Antibody Fv variants against a MoaD/ThiS family protein

The target was a MoaD/ThiS family protein from Betaproteobacteria.

Target sequence: MRRSPWRIAYTTKPADTAVPARHPSMAHIFFAASIQRHIATPEREVDARTLGEALEAVFAAQPRLRGYILDDQGALRKHLAVFVDGQPVRDRQHLSDALGENSRVYVIQALTGG

Starting Fv, with each chain numbered sequentially: VH: QVQLQESGPGLVKPSETLSLTCTVSGFSVSSSFWHWVRQAPGKGLEWLGVIVGNIFTDYNTPFTSRLTISVDTSKNQFSLKLSSVTAADTAVYYCARQDESYLAHWGQGTLVTVSS VL: EIVLTQSPDFQSVTPKEKVTITCRASQSVLGYLHWYQQKPDQSPKLLIKHASTLMSGIPSRFSGSGSGTDFTLTINSLEAEDAATYYCQQDLGLTLTFGQGTKLEIK

Predicted starting complex, target first:
């Protein structure tokens, strides 16, 4: 089992008050094998409320991924198929799609030929 | 109201290609993750592969050289072809739709027997 | 490949008793483990998603727990209609694997 600083960095201790502590909402981001052939992309759990936040957390640990995923304007590159909880991403420009506990994000490069 | 139904020949000869089609109603085949799962008589469930719209496929490792999954958007169907079959490929074949990360919608299954 | 090993393979049980089925993964699947029920000549039916979330319409006598590598399905007061084979399934990535199954029969 690989321990990741990502998980540690996103976990906070509950406060000793009556106010409930915020629990991390761990989303999982999967990169298809075609992307993994270029850059090591181990599975990532991130505490993020939007797709954009999740991707930025991934880029912080693996900066080389940014250029493969985003264009110069910060939008998803046109040949990527991105799915959030089984549905195609809605906001390719600002990455505002909401993530909840156990959200699954799939980043898939569309096939260009055999 | 997603419904899936498998169809295809129930008998296939050894060394030939097993070919099945899943007809999808109540949802667009282009908009989801579609799976094939099989179950040999008296045995457990075995995942075969997935197709994501018409843009991506991935297969269980033992099947990578023999298995093709494809989509026909005009008929709202996805299909399985498994080449070079043997008696070990005799099974009930299920198609299924992934919801989030689990298989919430299944077809009724179709038995395919590989026999001379 | 992530191997899921269920225990027991088979159990003969009396109605009203508590039944516990375990699923152990060969490596962590985090919380991405799901439980299915399959009755003879039927398709699998999803009972529990993400280790512990009960699907709509599933009786509250079913519950799930665990994370990482060790997961449990519990039936608190077995009913006759619960005789079936139960499978765990993981989907940490796009590739899925199923446990070998646990068959429950009524004594």
């Amino acid at each position: 089992m690989r321990r990741s600083p990502w998980r540690i960095a996103y976990t906070t201790k509950p406060a000793d008050t009556a106010v409930p502590a915020r629990h991390p909402s761990m989303a999982h981001i999967f990169f298809a094998a075609s992307i993994q052939r270029h850059i090591a992309t181990p599975e990532r759990e991130v505490d993020a409320r939007t797709l954009g936040e999740a991707l930025e957390a991934v880029f912080a640990a693996q900066p080389r991924l940014r250029g493969y995923i985003l264009d110069d304007q910060g939008a998803l590159r046109k040949h990527l198929a991105v799915f959030v909880d089984g549905q195609p991403v809605r906001d390719r420009q600002h990455l505002s799609d909401a993530l909840g506990e156990n959200s699954r994000v799939y980043v898939i490069q569309a096939l260009t030929g055999g | 109201q997603v419904q899936l139904q498998e169809s295809g020949p129930g008998l296939v000869k050894p060394s030939e290609t097993l070919s099945l089609t899943c007809t999808v109603s109540g949802f667009s085949v282009s908009s989801s993750f579609w799976h094939w799962v099989r179950q040999a008589p008296g045995k457990g469930l075995e995942w075969l592969g997935v197709i994501v719209g018409n843009i991506f496929t991935d297969y269980n490792t033992p099947f990578t050289s023999r298995l093709t999954i494809s989509v026909d958007t005009s008929k709202n169907q996805f299909s399985l072809k498994l080449s070079s079959v043997t008696a070990a490929d005799t099974a009930v074949y299920y198609c299924a739709r992934q919801d989030e990360s689990y298989l919430a919608h299944w077809g009724q299954g179709t038995l395919v027997t590989v026999s001379s | 490949e992530i191997v899921l090993t269920q225990s027991p393979d088979f159990q003969s049980v009396t109605p009203k008793e508590k039944v516990t089925i375990t699923c152990r993964a060969s490596q962590s699947v985090l919380g991405y483990l799901h439980w299915y029920q399959q009755k003879p000549d039927q398709s699998p039916k999803l009972l529990i998603k993400h280790a512990s979330t009960l699907m709509s319409g599933i009786p509250s006598r079913f519950s799930g727990s665990g994370s990482g590598t060790d997961f449990t399905l519990t039936i608190n007061s077995l009913e006759a209609e619960d005789a079936a084979t139960y499978y765990c399934q993981q989907d940490l990535g796009l590739t899925l694997t199923f446990g070998q199954g646990t068959k429950l029969e009524i004594k």

All structures and effects on binding described here were computed, and none was measured in an experiment.

The first variant changed light serine 28 to tyrosine, at a CDR-L1 position with no lasting contact with the target. Predicted binding was reduced, and the starting design remained the running best. The variant could not be placed reliably on the target, so the cause was unclear.

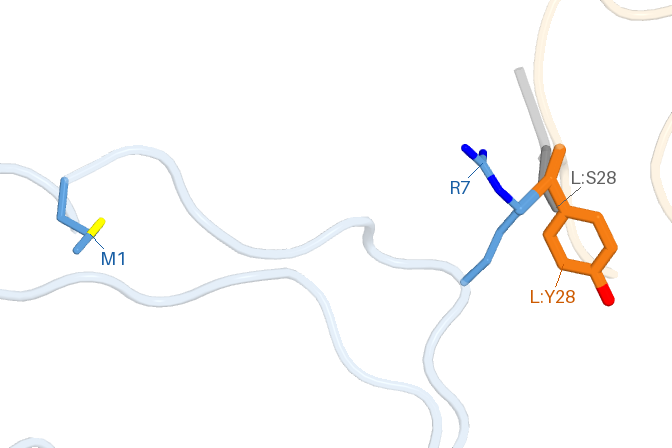
Light serine 28 to tyrosine, with the old side chain in gray, the new one in orange, and target Met1 and Arg7 in blue. Here and below, any dashes link polar atoms that lie close in one sampled model; a bond that most other predictions lack is treated as absent in the text.

Light tyrosine 32 to phenylalanine altered a CDR-L1 ring that lay against target His28 and Arg104. The modelled interaction got weaker, and no dependable structure emerged. Since only a hydroxyl was removed, a wholly nonpolar side chain may be a poor match for this polar patch.

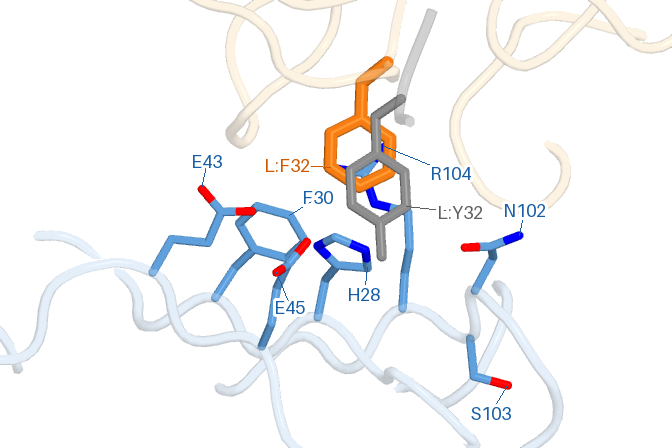
Light tyrosine 32 to phenylalanine, with target residues including His28, Phe30 and Arg104.

In CDR-L3, light leucine 92 to phenylalanine replaced a residue that touched target Glu43 and made a backbone hydrogen bond with target Arg104. The result was a predicted loss. The new contacts were uncertain, but a rigid ring may have fitted the space less well than leucine.

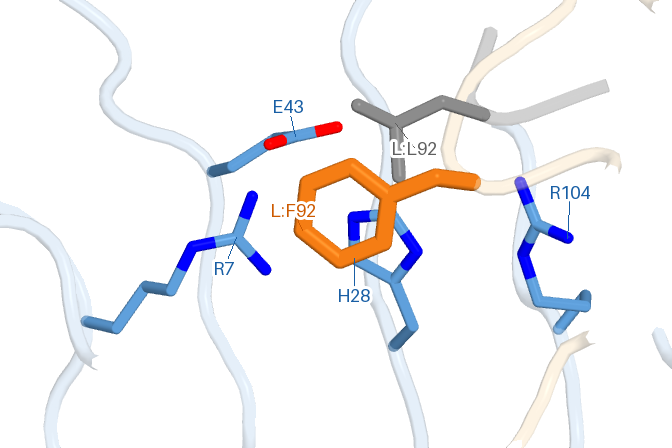
Light leucine 92 to phenylalanine, shown with target His28, Glu43 and Arg104.

Heavy phenylalanine 56 to arginine put a charge in CDR-H2, where the ring had rested on target Ile108. This edit was predicted to impair binding. The model did not settle on a binding arrangement, though a flexible, charged side chain would plausibly cover an isoleucine less well than an aromatic face.

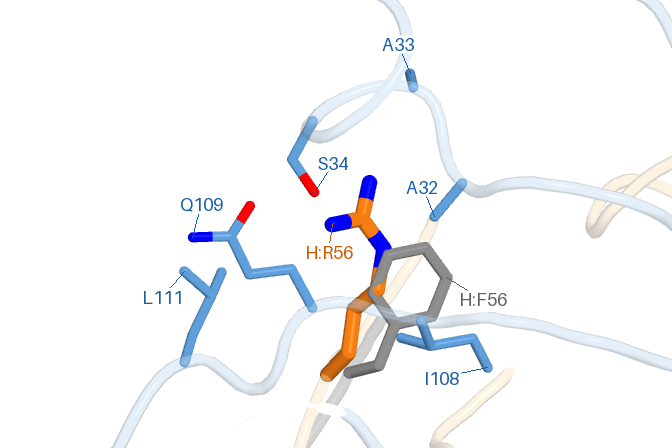
Heavy phenylalanine 56 to arginine, with target residues including Ala32, Ser34 and Ile108.

Light leucine 92 to valine shortened the side chain beside target Glu43, at the position with the backbone hydrogen bond to target Arg104. Predicted binding was reduced, with no trustworthy geometry to inspect. Together with the phenylalanine variant, this suggested that leucine's shape mattered more than hydrophobicity alone.

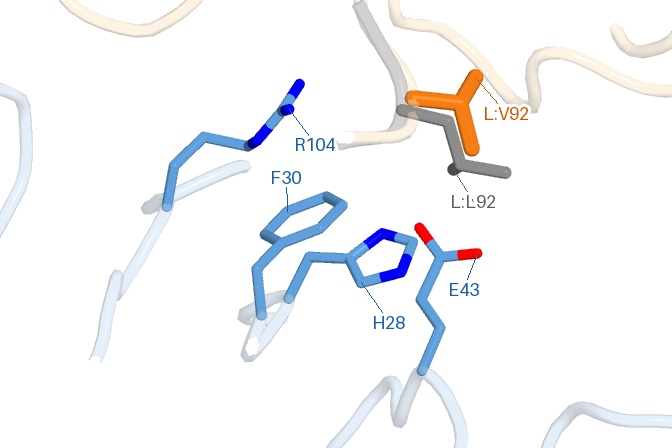
Light leucine 92 to valine, shown with target His28, Phe30, Glu43 and Arg104.

The next variant combined light glycine 93 to tryptophan with light leucine 94 to valine. The glycine had only grazed target Phe30, Arg104 and Tyr106, while the leucine sat against Phe30 and Tyr106. The pair was predicted to be damaging, and its placement was unresolved. Crowding by tryptophan or lost nonpolar contact from the shorter valine could each have been responsible.

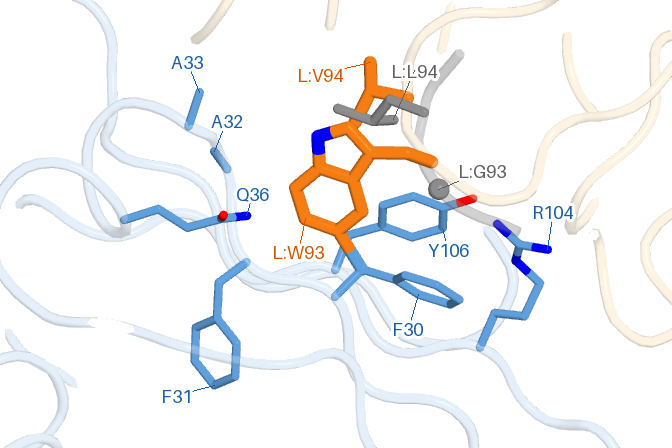
Light glycine 93 to tryptophan and light leucine 94 to valine, with target residues including Phe30, Arg104 and Tyr106.

Light leucine 30 to glycine was paired with light methionine 55 to alanine. The leucine had touched target Glu45, whereas the methionine, in CDR-L2, had no consistent target partner. The modelled interaction weakened. Glycine may have given up a useful contact or loosened CDR-L1, but there was no reliable structure, and the two edits could not be separated.

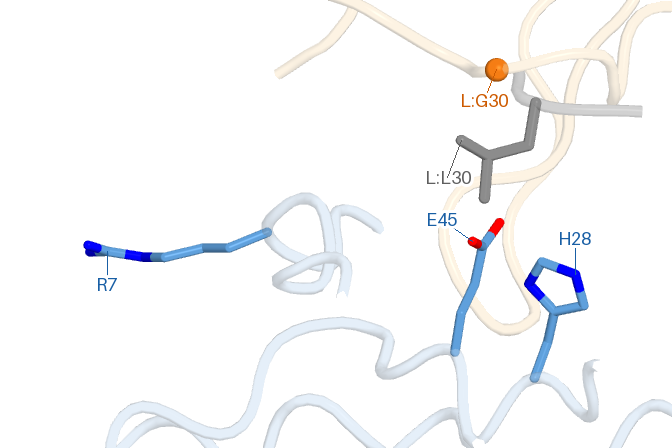
Light leucine 30 to glycine, shown with target Arg7, His28 and Glu45.

Light aspartate 91 to leucine replaced a CDR-L3 residue that formed both a salt bridge and a backbone hydrogen bond with target Arg104. Predicted binding was essentially unchanged, and the edit was not kept. The backbone bond survived without the salt bridge. Heavy Ser31 and Glu100 gained backbone hydrogen bonds with target Gln87 and Arg104, respectively. Heavy Phe33 exchanged target Ile108 for Gly86, and heavy Glu100 left target Asp85. The new contacts may have offset the lost ones.

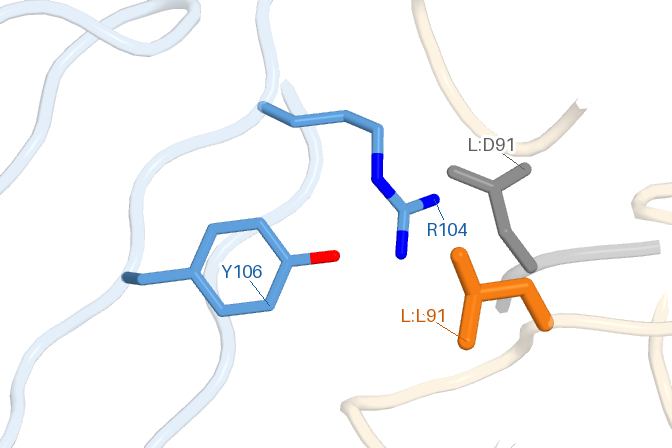
Light aspartate 91 to leucine, shown with target Arg104 and Tyr106.

Light leucine 30 to arginine and light aspartate 91 to valine together changed the residues that met target Glu45 and Arg104, respectively. The combination was predicted to be tolerated, but it did not displace the running best. Light Arg30 formed a salt bridge with Glu45, while light Val91 only brushed target Arg104 and Tyr106. Light Gly93 gained backbone hydrogen bonds with target Glu43 and Tyr106, although light Leu92 lost its contact with Glu43, and several heavy-chain contacts changed. One charge pair may have stood in for another.

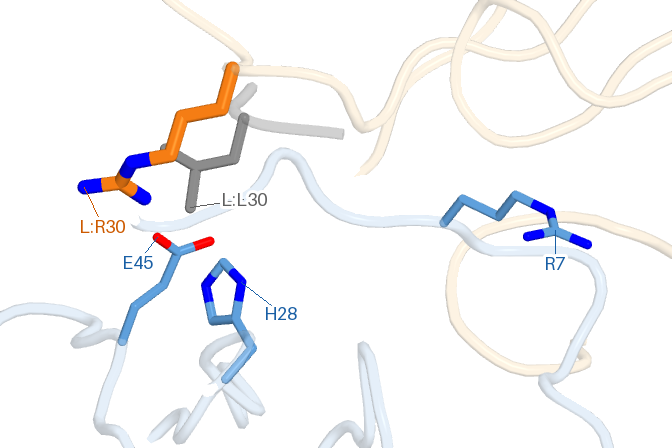
Light leucine 30 to arginine, shown with target Arg7, His28 and Glu45.

Light glycine 93 to alanine added a methyl group where the loop skimmed target Phe30, Arg104 and Tyr106. The modelled interaction stayed about the same, and the edit was set aside. The alanine settled against Phe30 while light Leu92 lost contact with target Glu43, apparently an even trade.

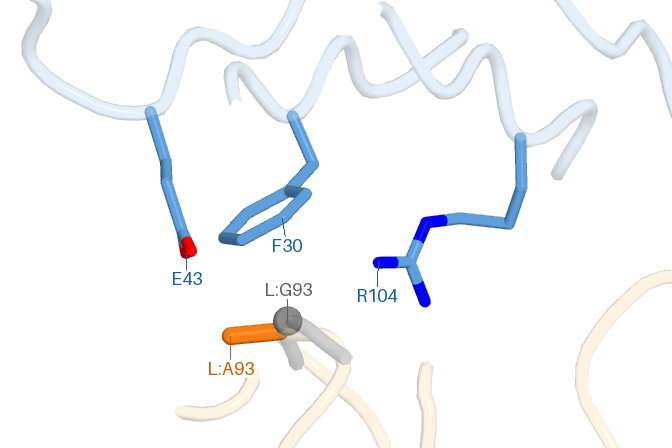
Light glycine 93 to alanine, shown with target Phe30, Glu43 and Arg104.

Another variant joined light leucine 30 to aspartate with light tyrosine 32 to histidine. The leucine had contacted target Glu45, and the tyrosine target His28 and Arg104. A predicted loss followed, without a clear binding arrangement. Repulsion between the new aspartate and Glu45 was a plausible cause, although the histidine may also have contributed.

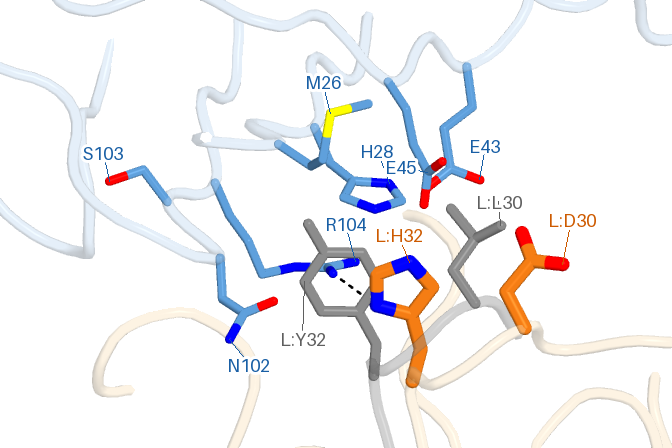
Light leucine 30 to aspartate and light tyrosine 32 to histidine, with target residues including His28, Glu45 and Arg104.

Light aspartate 91 to valine was then made alone, again replacing the salt-bridge partner of target Arg104. It was predicted to impair binding, and its contacts could not be assigned. Comparison with the earlier pair implied that light Arg30 had compensated for the valine. Because leucine was tolerated at position 91, the lost charge was not a sufficient explanation, and valine's branching next to the backbone may have suited the loop poorly.

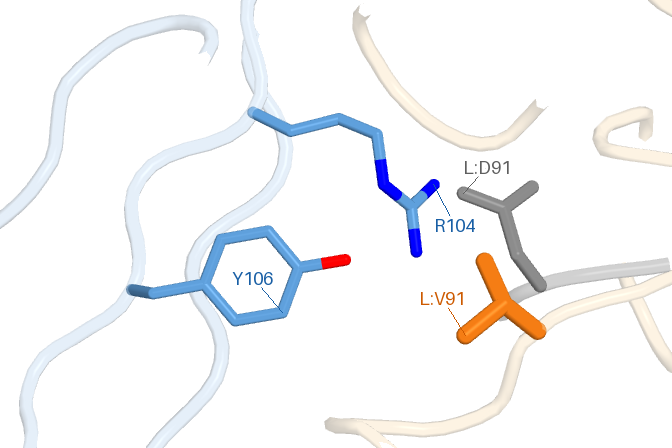
Light aspartate 91 to valine, shown with target Arg104 and Tyr106.

Light tyrosine 32 to aspartate exchanged the ring lying against target His28 and Arg104 for a short acid. The modelled interaction got stronger, and this variant became the running best. Light Asp32 made a hydrogen bond with His28 and a salt bridge with Arg104, and the Fv shifted on the target. Light His50 left target Asn102 and hydrogen-bonded to Arg104, while light Asp91 lost its backbone bond to that arginine. Heavy Glu100 moved from target Asp85 to Arg104 and gained a backbone hydrogen bond with target Tyr106. A carboxylate probably complemented this basic patch better than a ring, though the wider rearrangement may have helped too.

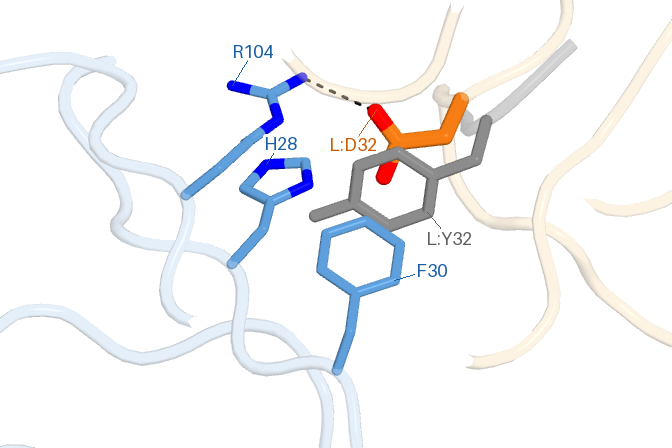
Light tyrosine 32 to aspartate, with the old binder laid onto the new pose and target His28, Phe30 and Arg104 drawn.

With light Asp32 carried forward, heavy phenylalanine 33 to tyrosine added a hydroxyl to a CDR-H1 ring nestled against target Phe83 and Tyr106. Predicted binding was sharply reduced, and the running best stood. No reliable complex was obtained, but the hydroxyl may have been crowded or buried without a partner in this aromatic cluster.

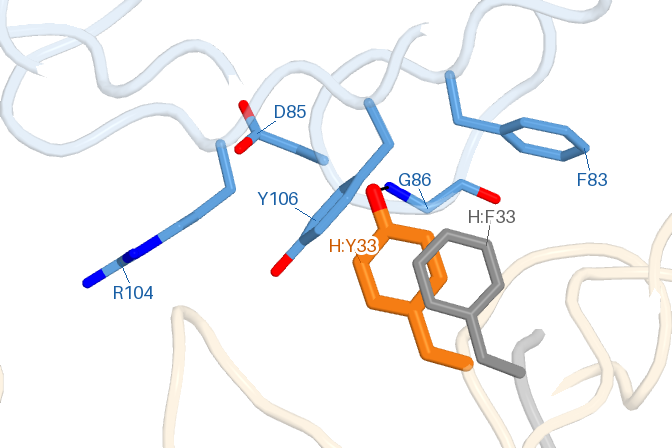
Heavy phenylalanine 33 to tyrosine, with target residues including Phe83, Asp85 and Tyr106.

Light leucine 94 to glutamine altered a side chain that, in the running best, leaned on target Tyr106 and Ile108. The predicted loss was large, so the leucine stayed. The variant's position on the target was uncertain. A polar amide would probably pay to shed its water against this largely nonpolar surface and get little in return.

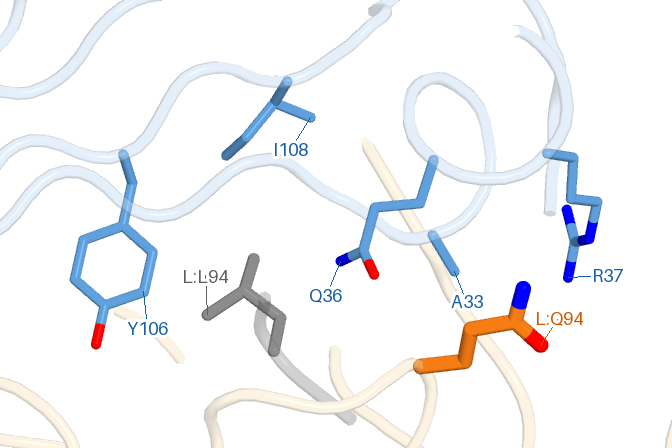
Light leucine 94 to glutamine, with the variant laid onto the earlier design's pose and target residues including Tyr106 and Ile108.

Heavy phenylalanine 56 to tyrosine modified the ring that now contacted target Ala32 and Ile108. The edit was predicted to be advantageous and joined light Asp32 in the running best. Tyrosine kept those contacts, and nearby heavy Asp58 gained a salt bridge with target Arg37. Unlike arginine, it preserved the aromatic face. No hydrogen bond from its hydroxyl to the target appeared, so the benefit may have been indirect.

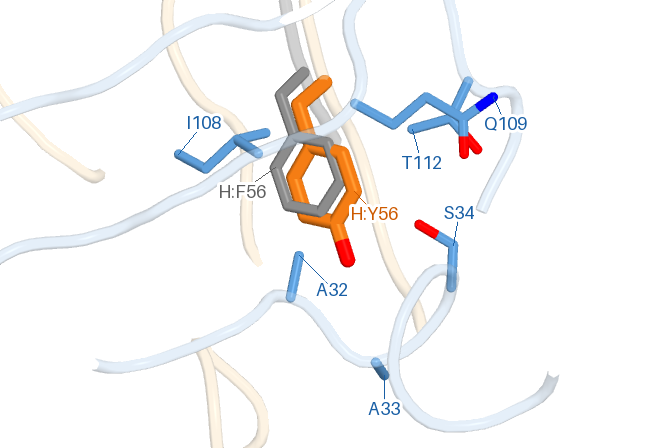
Heavy phenylalanine 56 to tyrosine, with target residues including Ala32, Ser34 and Ile108.

On that background, heavy isoleucine 55 to phenylalanine was combined with light threonine 95 to asparagine. The isoleucine, in CDR-H2, had touched target Phe83 and shared a backbone-to-backbone hydrogen bond with target Leu111. The threonine, in CDR-L3, had scarcely reached target Ala33. Predicted binding was improved, and both edits entered the running best. Heavy Phe55 retained the old contacts and extended to target Ala81 and Ala110, light Asn95 closed against Ala33, and heavy Tyr56 added contact with target Ser34. Broader nonpolar coverage by the ring and a closer fit of CDR-L3 were both plausible reasons, but neither edit was tested alone.

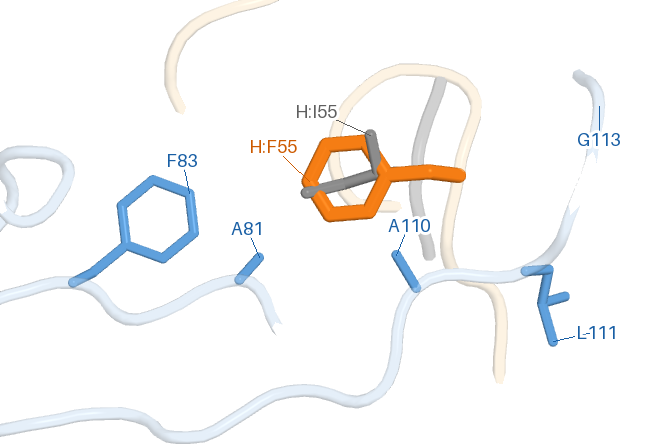
Heavy isoleucine 55 to phenylalanine, with target residues including Ala81, Phe83, Ala110 and Leu111.

The best design overall therefore carried light tyrosine 32 to aspartate, light threonine 95 to asparagine, heavy isoleucine 55 to phenylalanine and heavy phenylalanine 56 to tyrosine. It showed a large predicted gain over the start, and its interface was modelled with confidence.

Final design: VH: QVQLQESGPGLVKPSETLSLTCTVSGFSVSSSFWHWVRQAPGKGLEWLGVIVGNFYTDYNTPFTSRLTISVDTSKNQFSLKLSSVTAADTAVYYCARQDESYLAHWGQGTLVTVSS VL: EIVLTQSPDFQSVTPKEKVTITCRASQSVLGDLHWYQQKPDQSPKLLIKHASTLMSGIPSRFSGSGSGTDFTLTINSLEAEDAATYYCQQDLGLNLTFGQGTKLEIK

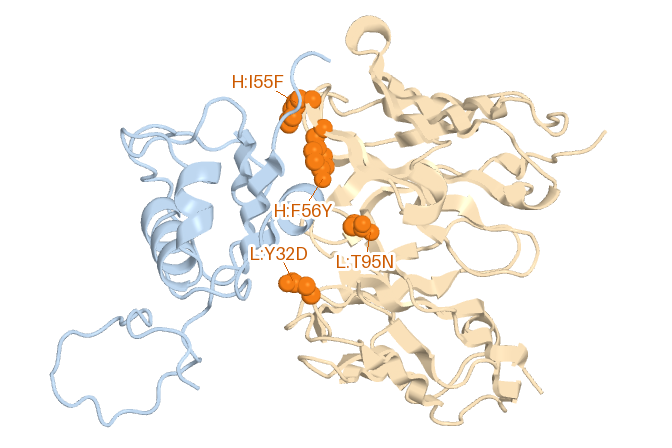
The whole final complex, with the target in pale blue, the binder in pale orange and the side chains that differ from the start as orange spheres.

Taken together, the predictions favored aromatic and aliphatic side chains over target Phe83, Tyr106 and Ile108. Heavy Phe33, Val52, Phe55 and Tyr56 and light Leu94 covered this surface, while heavy Gln98, heavy Glu100 and light Asp91 made hydrogen bonds with Tyr106. Around it, they favored complementary charges, chiefly a short acid at light 32 for target His28 and Arg104, with heavy Asp58 facing target Arg37. Backbone hydrogen bonds linked heavy Phe55 to target Leu111 and light Gly93 to target Ala33, which light Asn95 also contacted.

The predictions argued most strongly against added polarity at heavy 33 and light 94. They also disfavored arginine at heavy 56, tyrosine at light 28, phenylalanine at light 32 and valine alone at light 91. On the less certain evidence of paired edits, light 30 was better as leucine or arginine than as glycine or an acid beside target Glu45. In CDR-L3, they favored keeping leucine at light 92 and a small residue, glycine or alanine, at light 93.